A phenylalanine at the end of a helix offers a binder two things: an aromatic ring to lean on and a backbone to hydrogen-bond with. It belongs to the target, a LuxR C-terminal-related transcriptional regulator from Dyadobacter, possibly just one domain of it. The binder is a nanobody. All structures and binding changes here are computed predictions, not laboratory measurements.

Target sequence: MPDFTESEENASLSDSPVTELTFREWEVLLLISEDRGNKDIAVITSLKIESIRSMRNRIGDKLMLKGHNTLAQFARQHRRALRQLFQVLFLPRRCQ

Starting nanobody: QVQLQESGGGLVQAGGSLRLSCAASGRIDSRYEMGWFRKAPGKEREFVAAIFWAVGDPYYADSVKGRFAFSRDNAKNTVYLQMNSLKPEDTAVYYCVAGKSDPHISIRASDYSYWGQGTQVTVSS

Backbone model:
């Protein structure tokens, strides 16, 4: 997995598959980055725990993360950059 | 259905502080964001702040940025608006809002399906 400085990390993430995640997948990804377990994530999102497991698999597939615990490692490693990109993606739309 | 109940309004001198609370009850199907709008006499409803329920930082109207702090307590299904350095122009009925299907933060009142009954905030000079 690539290592980035925070500034390079932000630029690289905006070109990465994370921008293709749904809003619900972003919620799960960010909660994983906060070290939340599946039970807490399910309560916070009002989803069934089985749905959280399924979503983690889909997120991992979309991000091309292979192997045990790679999603959690990725999310924690990039927590700040992921939070910043989320805010950009879901802030009020400007008139174009 | 979601019911929203505001509390914490009142009369305060300019420069003072108030903390508004909004408790949500019922099934929270529209959990993308919660927010606050305010209505002063003779004015249209004005966006104050919004926060996503699960993650993310609050978003503020320019008129309150730096003075108001919006927070959430997911365990209590409650959000809070800490209002500091209050000015007479902050006088309004404050409404807690929720229930958007679009995941983008919205500053438009018409995008929110659920509204509380409102709590009066009066700031005297």
């Amino acid at each position: 997995m690539p290592d980035f400085t925070e500034s390079e990390e932000n630029a690289s993430l905006s070109d990465s598959p994370v921008t293709e995640l749904t809003f619900r997948e972003w919620e799960v990804l960010l909660l994983i980055s906060e070290d939340r377990g599946n039970k807490d994530i399910a309560v916070i999102t009002s989803l069934k725990i089985e749905s959280i497991r399924s979503m983690r698999n889909r997120i991992g597939d979309k991000l091309m993360l292979k192997g045990h615990n790679t999603l959690a490692q990725f999310a924690r490693q990039h927590r700040r950059a992921l939070r910043q990109l989320f805010q950009v993606l879901f802030l009020p739309r400007r008139c174009q | 259905q979601v019911q929203l109940q505001e509390s914490g309004g009142g009369l305060v001198q300019a420069g003072g502080s108030l903390r508004l609370s909004c408790a949500a009850s019922g099934r929270i199907d529209s959990r993308y964001e919660m927010g606050w709008f305010r209505k002063a006499p003779g004015k249209e409803r004005e966006f104050v702040a919004a926060i996503f329920w699960a993650v993310g930082d609050p978003y503020y109207a320019d008129s309150v940025k730096g003075r108001f702090a919006f927070s959430r307590d997911n365990a209590k299904n409650t959000v809070y608006l800490q209002m500091n350095s209050l000015k007479p122009e902050d006088t309004a009925v404050y409404y807690c809002v929720a229930g958007k299907s679009d995941p983008h933060i919205s500053i438009r009142a018409s995008d929110y399906s659920y509204w509380g009954q409102g709590t009066q905030v009066t700031v005297s000079s």

Numbering runs sequentially along each chain and follows no antibody scheme. That phenylalanine is target Phe90. In the binder's CDR2 loop, Phe52 rests against it and against target Phe23 and Phe86, while CDR3 follows the target from Leu89 to Arg93. Every substitution is in the binder, and each step is compared with the reference, the best design so far.

What happens with serine in place of Tyr32, glycine in place of Phe52 and lysine in place of Tyr59? Predicted affinity decreases sharply, and the variant cannot be placed reliably. Tyr32 in CDR1 has no lasting contact, but in CDR2 Phe52 meets the target's phenylalanines and Tyr59 covers target Leu91 and Pro92. Losing those rings is a plausible cause, though the substitutions cannot be separated.

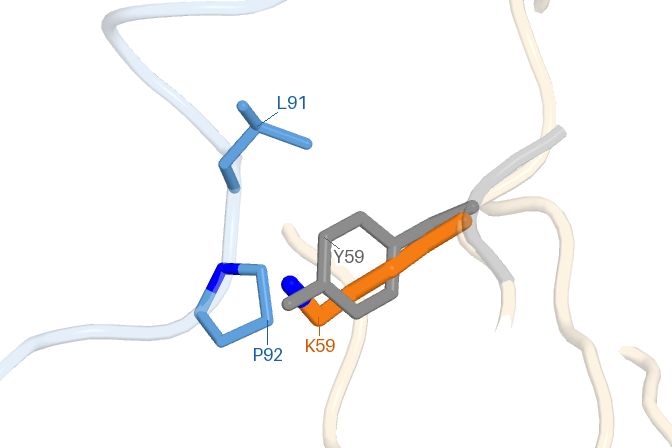
Lysine in place of Tyr59, overlaid on the earlier pose near target Leu91 and Pro92, with the old side chain gray, the new one orange and target residues blue. The close-ups each come from a single predicted structure, whose polar contacts are dashed; only those that persist from model to model count as bonds in the text.

How does the design fare with arginine in place of Val55, leucine in place of Pro103 and tyrosine in place of His104? It underperforms badly in silico, with no dependable pose. In the reference, Val55 of CDR2 touches target Glu27, Leu30, Leu31 and Phe86. In CDR3, Pro103 meets target Phe23 and Phe90, and His104 hydrogen-bonds to target Arg93 and the Leu89 backbone. The larger replacements may crowd these surfaces.

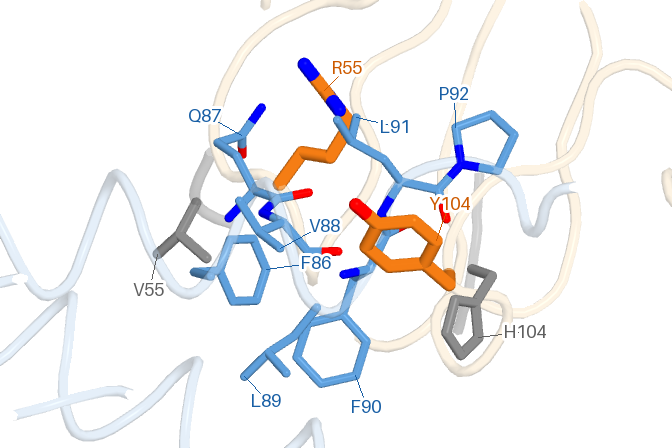
Tyrosine in place of His104 and arginine in place of Val55, overlaid on the earlier pose beside target Phe86 through Pro92.

What about isoleucine in place of Asp57? Predicted affinity increases, and this variant becomes the reference. The CDR2 aspartate forms a salt bridge with target Arg83 and a backbone hydrogen bond to target Gln87; isoleucine instead lies against both and against target Phe86. Nonpolar packing seems to suit this spot better than charge pairing. The pose also shifts: Phe52 gains target Leu91, while Val55 loses target Leu31, Pro103 loses target Phe90 and His104 loses its bond to target Leu89.

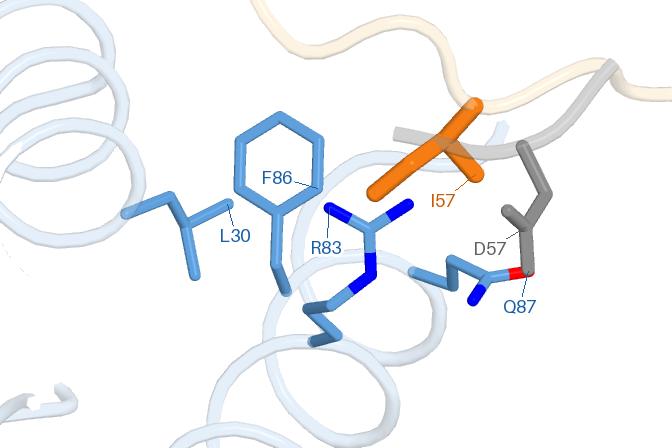
Isoleucine in place of Asp57, with target Leu30, Arg83, Phe86 and Gln87.

What follows from glycine in place of Ser30 and arginine in place of both Ile57 and Tyr59? The combination is predicted to be strongly deleterious, and its placement is uncertain. It removes the CDR1 serine that hydrogen-bonds to target Ser46 and the tyrosine resting on target Leu91. An arginine at 57 might also repel target Arg83.

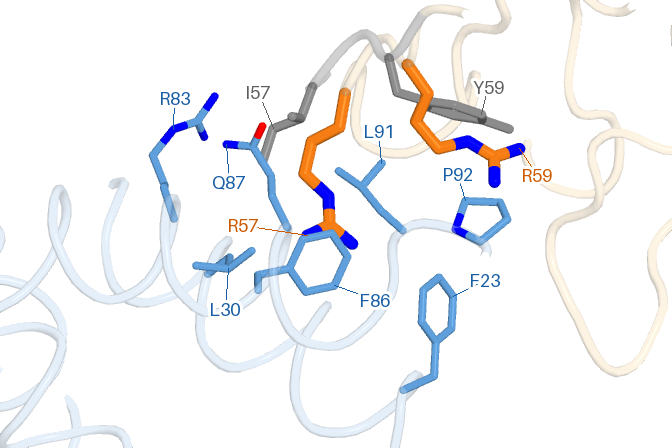
Arginines in place of Ile57 and Tyr59, overlaid on the earlier pose near target Arg83, Phe86, Gln87 and Leu91.

What is the effect of isoleucine in place of Val55, threonine in place of Asp102 and methionine in place of Ile105? Predicted affinity decreases. Ile55 adds contact with target Leu31 and a backbone hydrogen bond to target Arg83. In CDR3, Thr102 grazes target Phe23, and Met105 keeps the isoleucine's partners, target Leu91 and Pro92. However, Phe52 loses target Phe90 and Ala54 loses target Glu27, which may outweigh the gains.

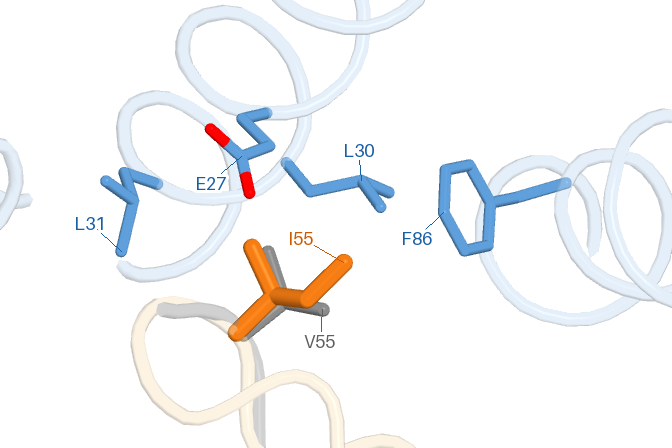
Isoleucine in place of Val55, with target Glu27, Leu30, Leu31 and Phe86.

And tyrosine in place of Phe52, glycine in place of Pro103 and methionine in place of Ile105? This variant underperforms in silico. In a shifted pose, Tyr52 hydrogen-bonds to the target's Phe90 backbone but gives up packing against Phe90 and Leu91. Met105 also loses target Leu91, and Gly103 only brushes the target. New CDR1 contacts with target Thr45 and Ser46 apparently do not compensate.

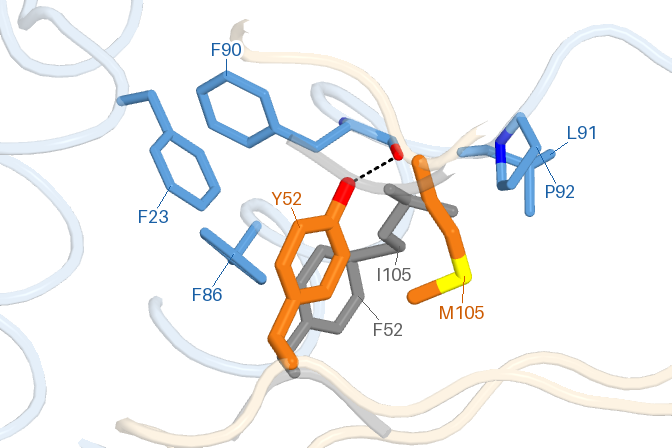
Tyrosine in place of Phe52 and methionine in place of Ile105, with target Phe23, Phe86, Phe90, Leu91 and Pro92.

What does tyrosine in place of Ile107 do? It is predicted to be deleterious. This CDR3 position keeps its contact with target Pro92 and adds target Arg94, so the contacts do not explain the result.

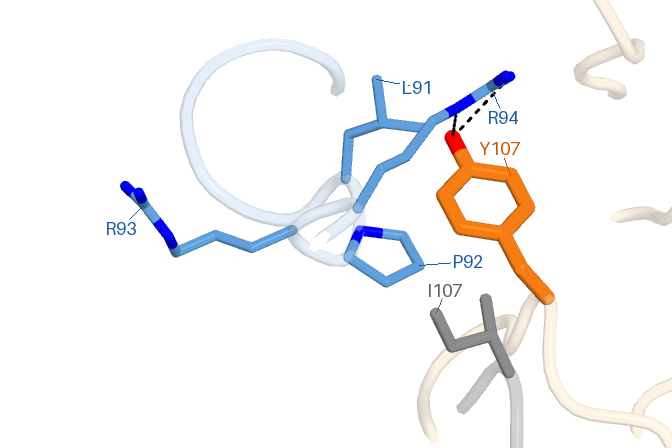
Tyrosine in place of Ile107, with target Leu91 through Arg94.

How does threonine in place of Asp102 fare alone? Predicted affinity decreases. The aspartate has no steady partner in the reference, and threonine only skims target Phe23. Elsewhere, Ser30 gains a hydrogen bond to the target's Thr45 backbone and His104 reaches target Phe90, leaving the decline unexplained.

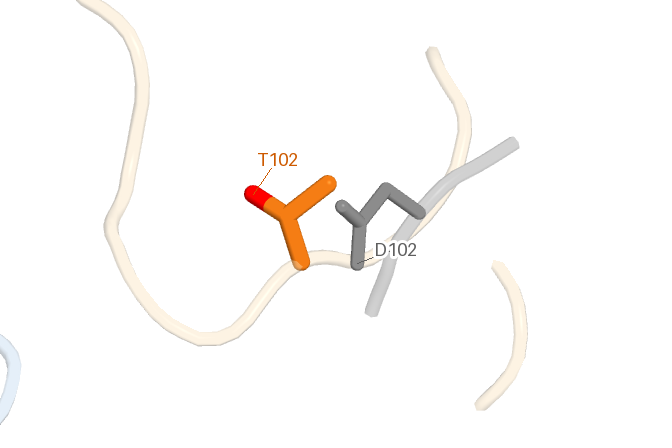
Threonine in place of Asp102, with no target residue near enough to draw.

And glycine in place of Pro103 by itself? The design underperforms in silico. Proline's ring sits against target Phe23, whereas glycine makes only glancing contact with target Phe23 and Phe90, and the pose moves. Proline probably supplies both a packing surface and stiffness for CDR3.

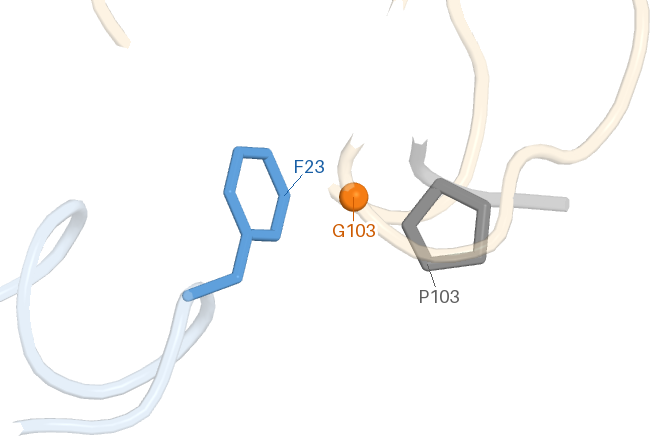
Glycine in place of Pro103 near target Phe23, with the old binder overlaid on the new pose.

What comes of glycine in place of Ile57? Predicted affinity decreases steeply, and no trustworthy pose emerges. Glycine has no side chain to set against target Arg83, Phe86 and Gln87, and it may loosen CDR2. This suggests that isoleucine's advantage involves its own bulk, beyond removing aspartate's charge.

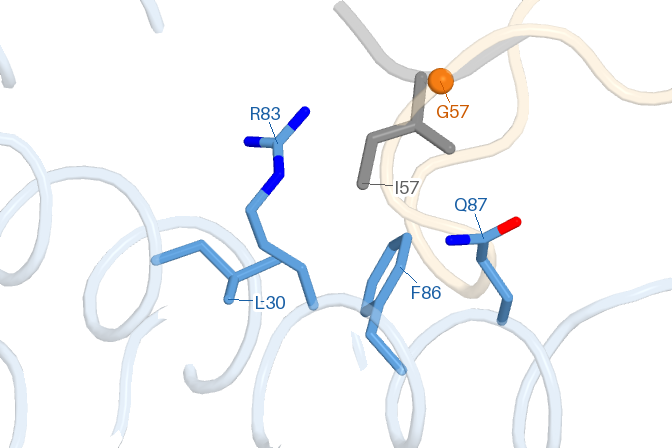
Glycine in place of Ile57, overlaid on the earlier pose near target Leu30, Arg83, Phe86 and Gln87.

What if a step puts serine in place of Arg31, tyrosine in place of Phe52 and arginine in place of His104? The set is predicted to be highly deleterious. Arg31 in CDR1, although near the like charge of target Arg24, forms a salt bridge with target Glu27 and contacts target Thr45 and Ser46; serine keeps none of this. The pose shifts, Tyr52 lacks contact with target Phe90 and Leu91, and Arg104 stays on target Phe23 as histidine does. Any of the three could contribute.

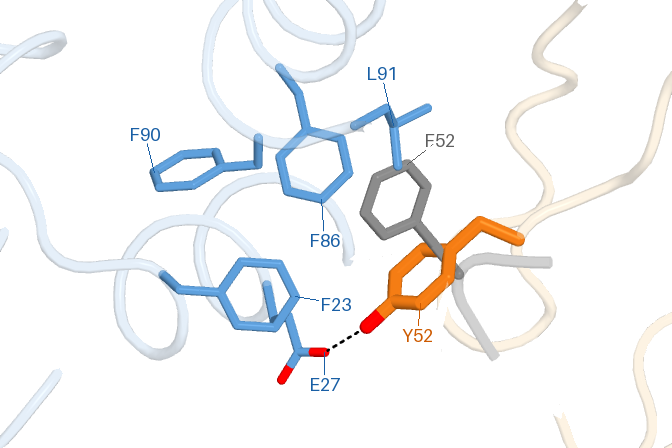
Tyrosine in place of Phe52, with target Phe23, Glu27, Phe86, Phe90 and Leu91.

How does histidine in place of Phe52 compare? In silico, it underperforms the reference. Histidine retains target Phe23 and Phe86 but loses Phe90 and Leu91, while the altered pose adds hydrogen bonds from Pro58 to target Gln87 and from His104 to target Arg93. A smaller, more polar ring seems a poorer match for this hydrophobic cluster.

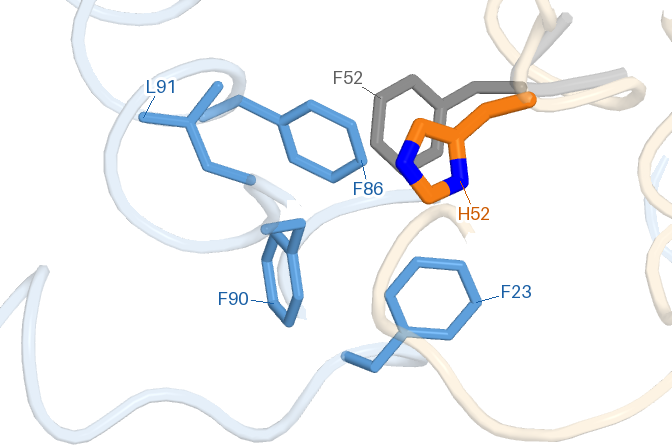
Histidine in place of Phe52, with target Phe23, Phe86, Phe90 and Leu91.

What does isoleucine in place of Val55 do on its own? Predicted affinity decreases. The larger side chain keeps valine's contacts and reaches target Leu31, but neighboring Ala54 comes off target Glu27, as in the earlier combination. Even one extra carbon may nudge the loop out of position.

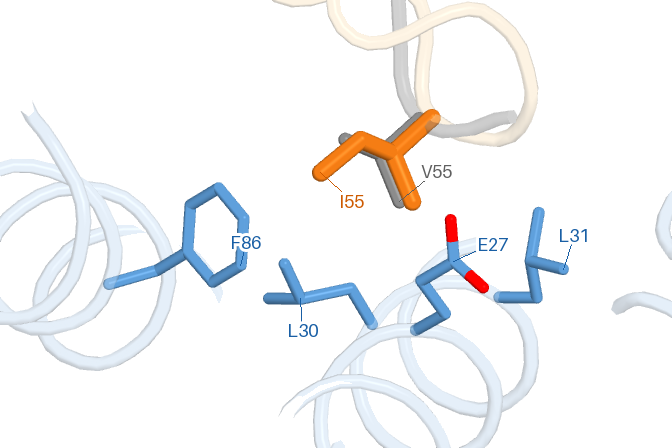
Isoleucine in place of Val55, beside target Glu27, Leu30, Leu31 and Phe86.

What about glutamate in place of Ile57? This substitution is predicted to be deleterious. It restores the salt bridge to target Arg83 and the backbone bond to target Gln87, but forfeits target Phe86. As the pose shifts, Ser30 gains hydrogen bonds to target Arg24 and Glu27, while Ala54 loses the latter. Both acids tried at 57 miss target Phe86, which points to the value of that nonpolar contact.

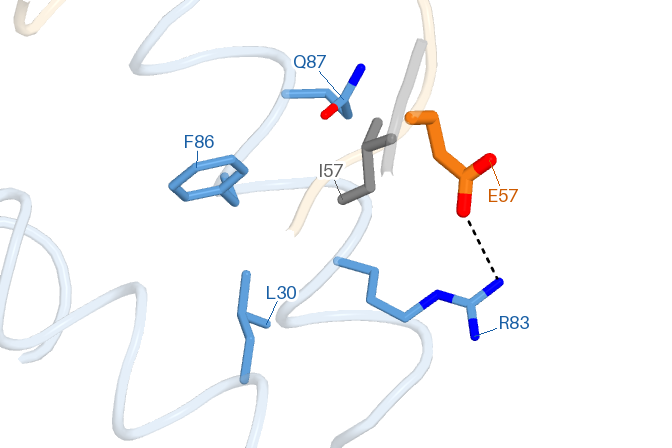
Glutamate in place of Ile57, with target Leu30, Arg83, Phe86 and Gln87.

Where do alanine in place of Ser30, asparagine in place of Ile57 and glutamate in place of Pro103 lead? Predicted affinity decreases greatly, with no reliable arrangement of the complex. Alanine lacks serine's hydroxyl for bonding to target Ser46, and polar groups replace the side chains that meet target Phe86 and Phe23. That polarity may be unwelcome, though individual effects are unresolved.

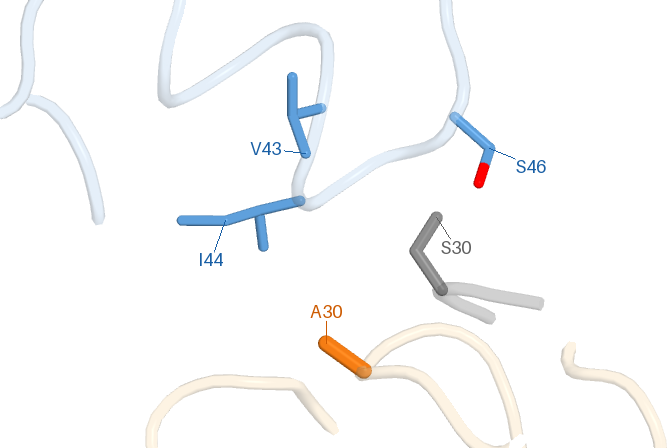
Alanine in place of Ser30, overlaid on the earlier pose near target Val43, Ile44 and Ser46.

What results from histidine in place of Ser30, arginine in place of Tyr59 and serine in place of Pro103? The variant underperforms by a wide margin in silico and cannot be positioned with confidence. The original residues contact target Ser46, Leu91 and Phe23, respectively, so this step may disturb all three binding loops at once.

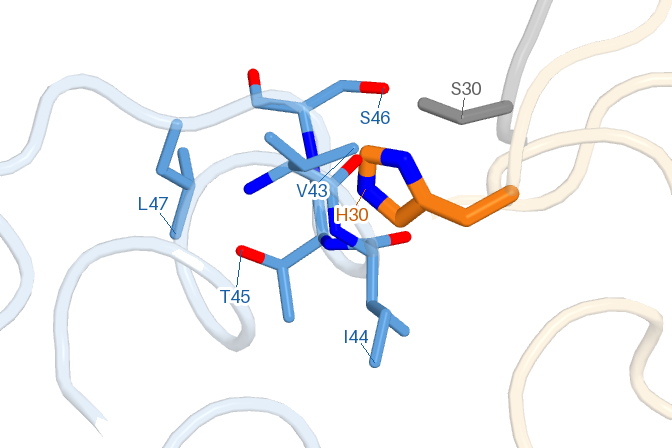
Histidine in place of Ser30, overlaid on the earlier pose near target Val43 through Leu47.

How does the design respond to phenylalanine in place of His104? A large decrease in predicted affinity follows. Either ring lies against target Phe23, but Phe52 loses target Leu91. That modest difference hardly explains so large an effect.

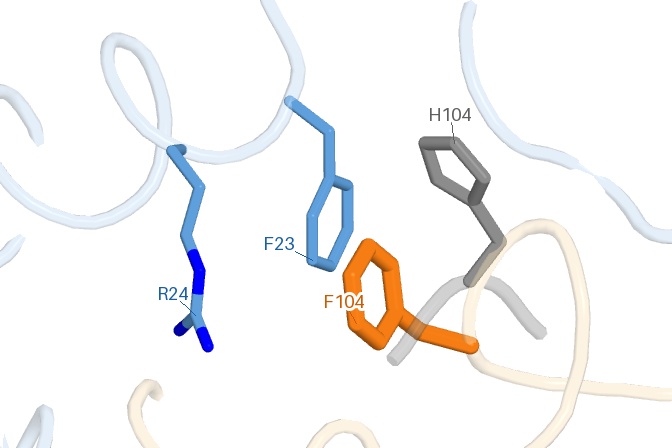
Phenylalanine in place of His104, with target Phe23 and Arg24.

What happens with leucine in place of Phe52, phenylalanine in place of Tyr59 and leucine in place of Ile107? Together they are predicted to be severely deleterious. Leu52 misses target Phe90, Phe59 trades target Leu91 for Pro92, and Leu107 adds target Cys95. Val55 also loses target Phe86. All three replacements are hydrophobic, so shape appears to matter too.

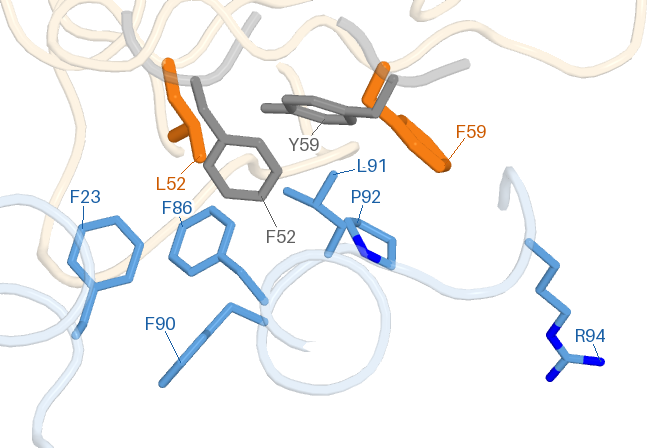
Leucine in place of Phe52 and phenylalanine in place of Tyr59, with target Phe23, Phe86, Phe90, Leu91 and Pro92.

What about asparagine in place of Ser30, leucine in place of Gly56 and glycine in place of Pro58? This variant outperforms the reference in silico and replaces it. Asn30 drops the hydrogen bond to target Ser46. In CDR2, position 56 still only grazes target Arg83, and position 58 exchanges a faint contact with target Gln87 for one with Leu91. His104 regains its bond to the target's Leu89 backbone, while Ile107 leaves target Pro92. Altered flexibility around Ile57 might help the binder settle, but the direct contacts offer little explanation, and no single substitution can be credited.

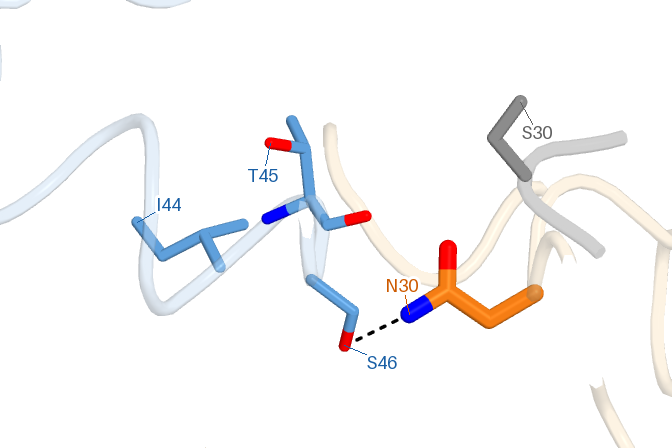
Asparagine in place of Ser30 near target Ile44, Thr45 and Ser46, with the old binder overlaid on the new pose.

The best design overall carries Asn30, Leu56, Ile57 and Gly58. It far outperforms the starting nanobody in silico, and its interface is predicted with moderate confidence.

Final sequence: QVQLQESGGGLVQAGGSLRLSCAASGRIDNRYEMGWFRKAPGKEREFVAAIFWAVLIGYYADSVKGRFAFSRDNAKNTVYLQMNSLKPEDTAVYYCVAGKSDPHISIRASDYSYWGQGTQVTVSS

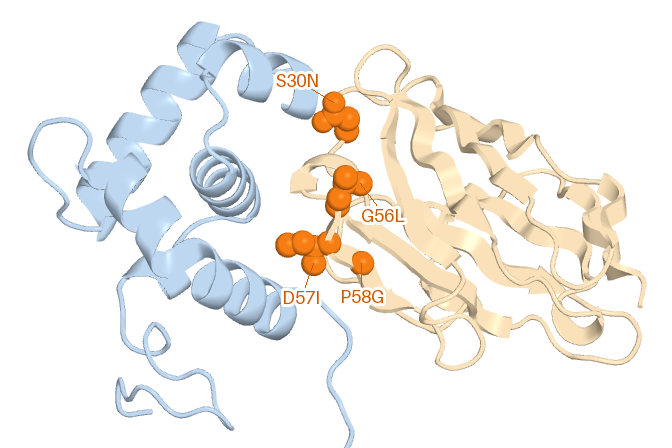
The whole final complex, with the target pale blue, the binder pale orange and side chains that differ from the start as orange spheres.

For this target, the predictions favor a closely fitted, largely nonpolar CDR2. Phenylalanine at 52 spans target Phe23, Phe86, Phe90 and Leu91. Small residues at 54 and 55, alanine and valine, fit beside target Glu27, and a branched hydrophobic side chain at 57 covers target Arg83, Phe86 and Gln87. Tyr59 rests on target Pro92. In CDR3, the favored design keeps Pro103 against target Phe23, with His104 and the Ile105 backbone hydrogen-bonding to the target backbone at Leu89 and Phe90.

The predictions argue against histidine at 52, extra bulk at 55, acids or glycine at 57, threonine at 102, glycine at 103, phenylalanine at 104 and tyrosine at 107. Framework residues Lys65 and Arg72 end up near the like charges of target Arg94 and Arg36, a possible cost that remains untested. Added contacts alone often fail to raise predicted affinity, especially when packing on the target's phenylalanines is given up in exchange.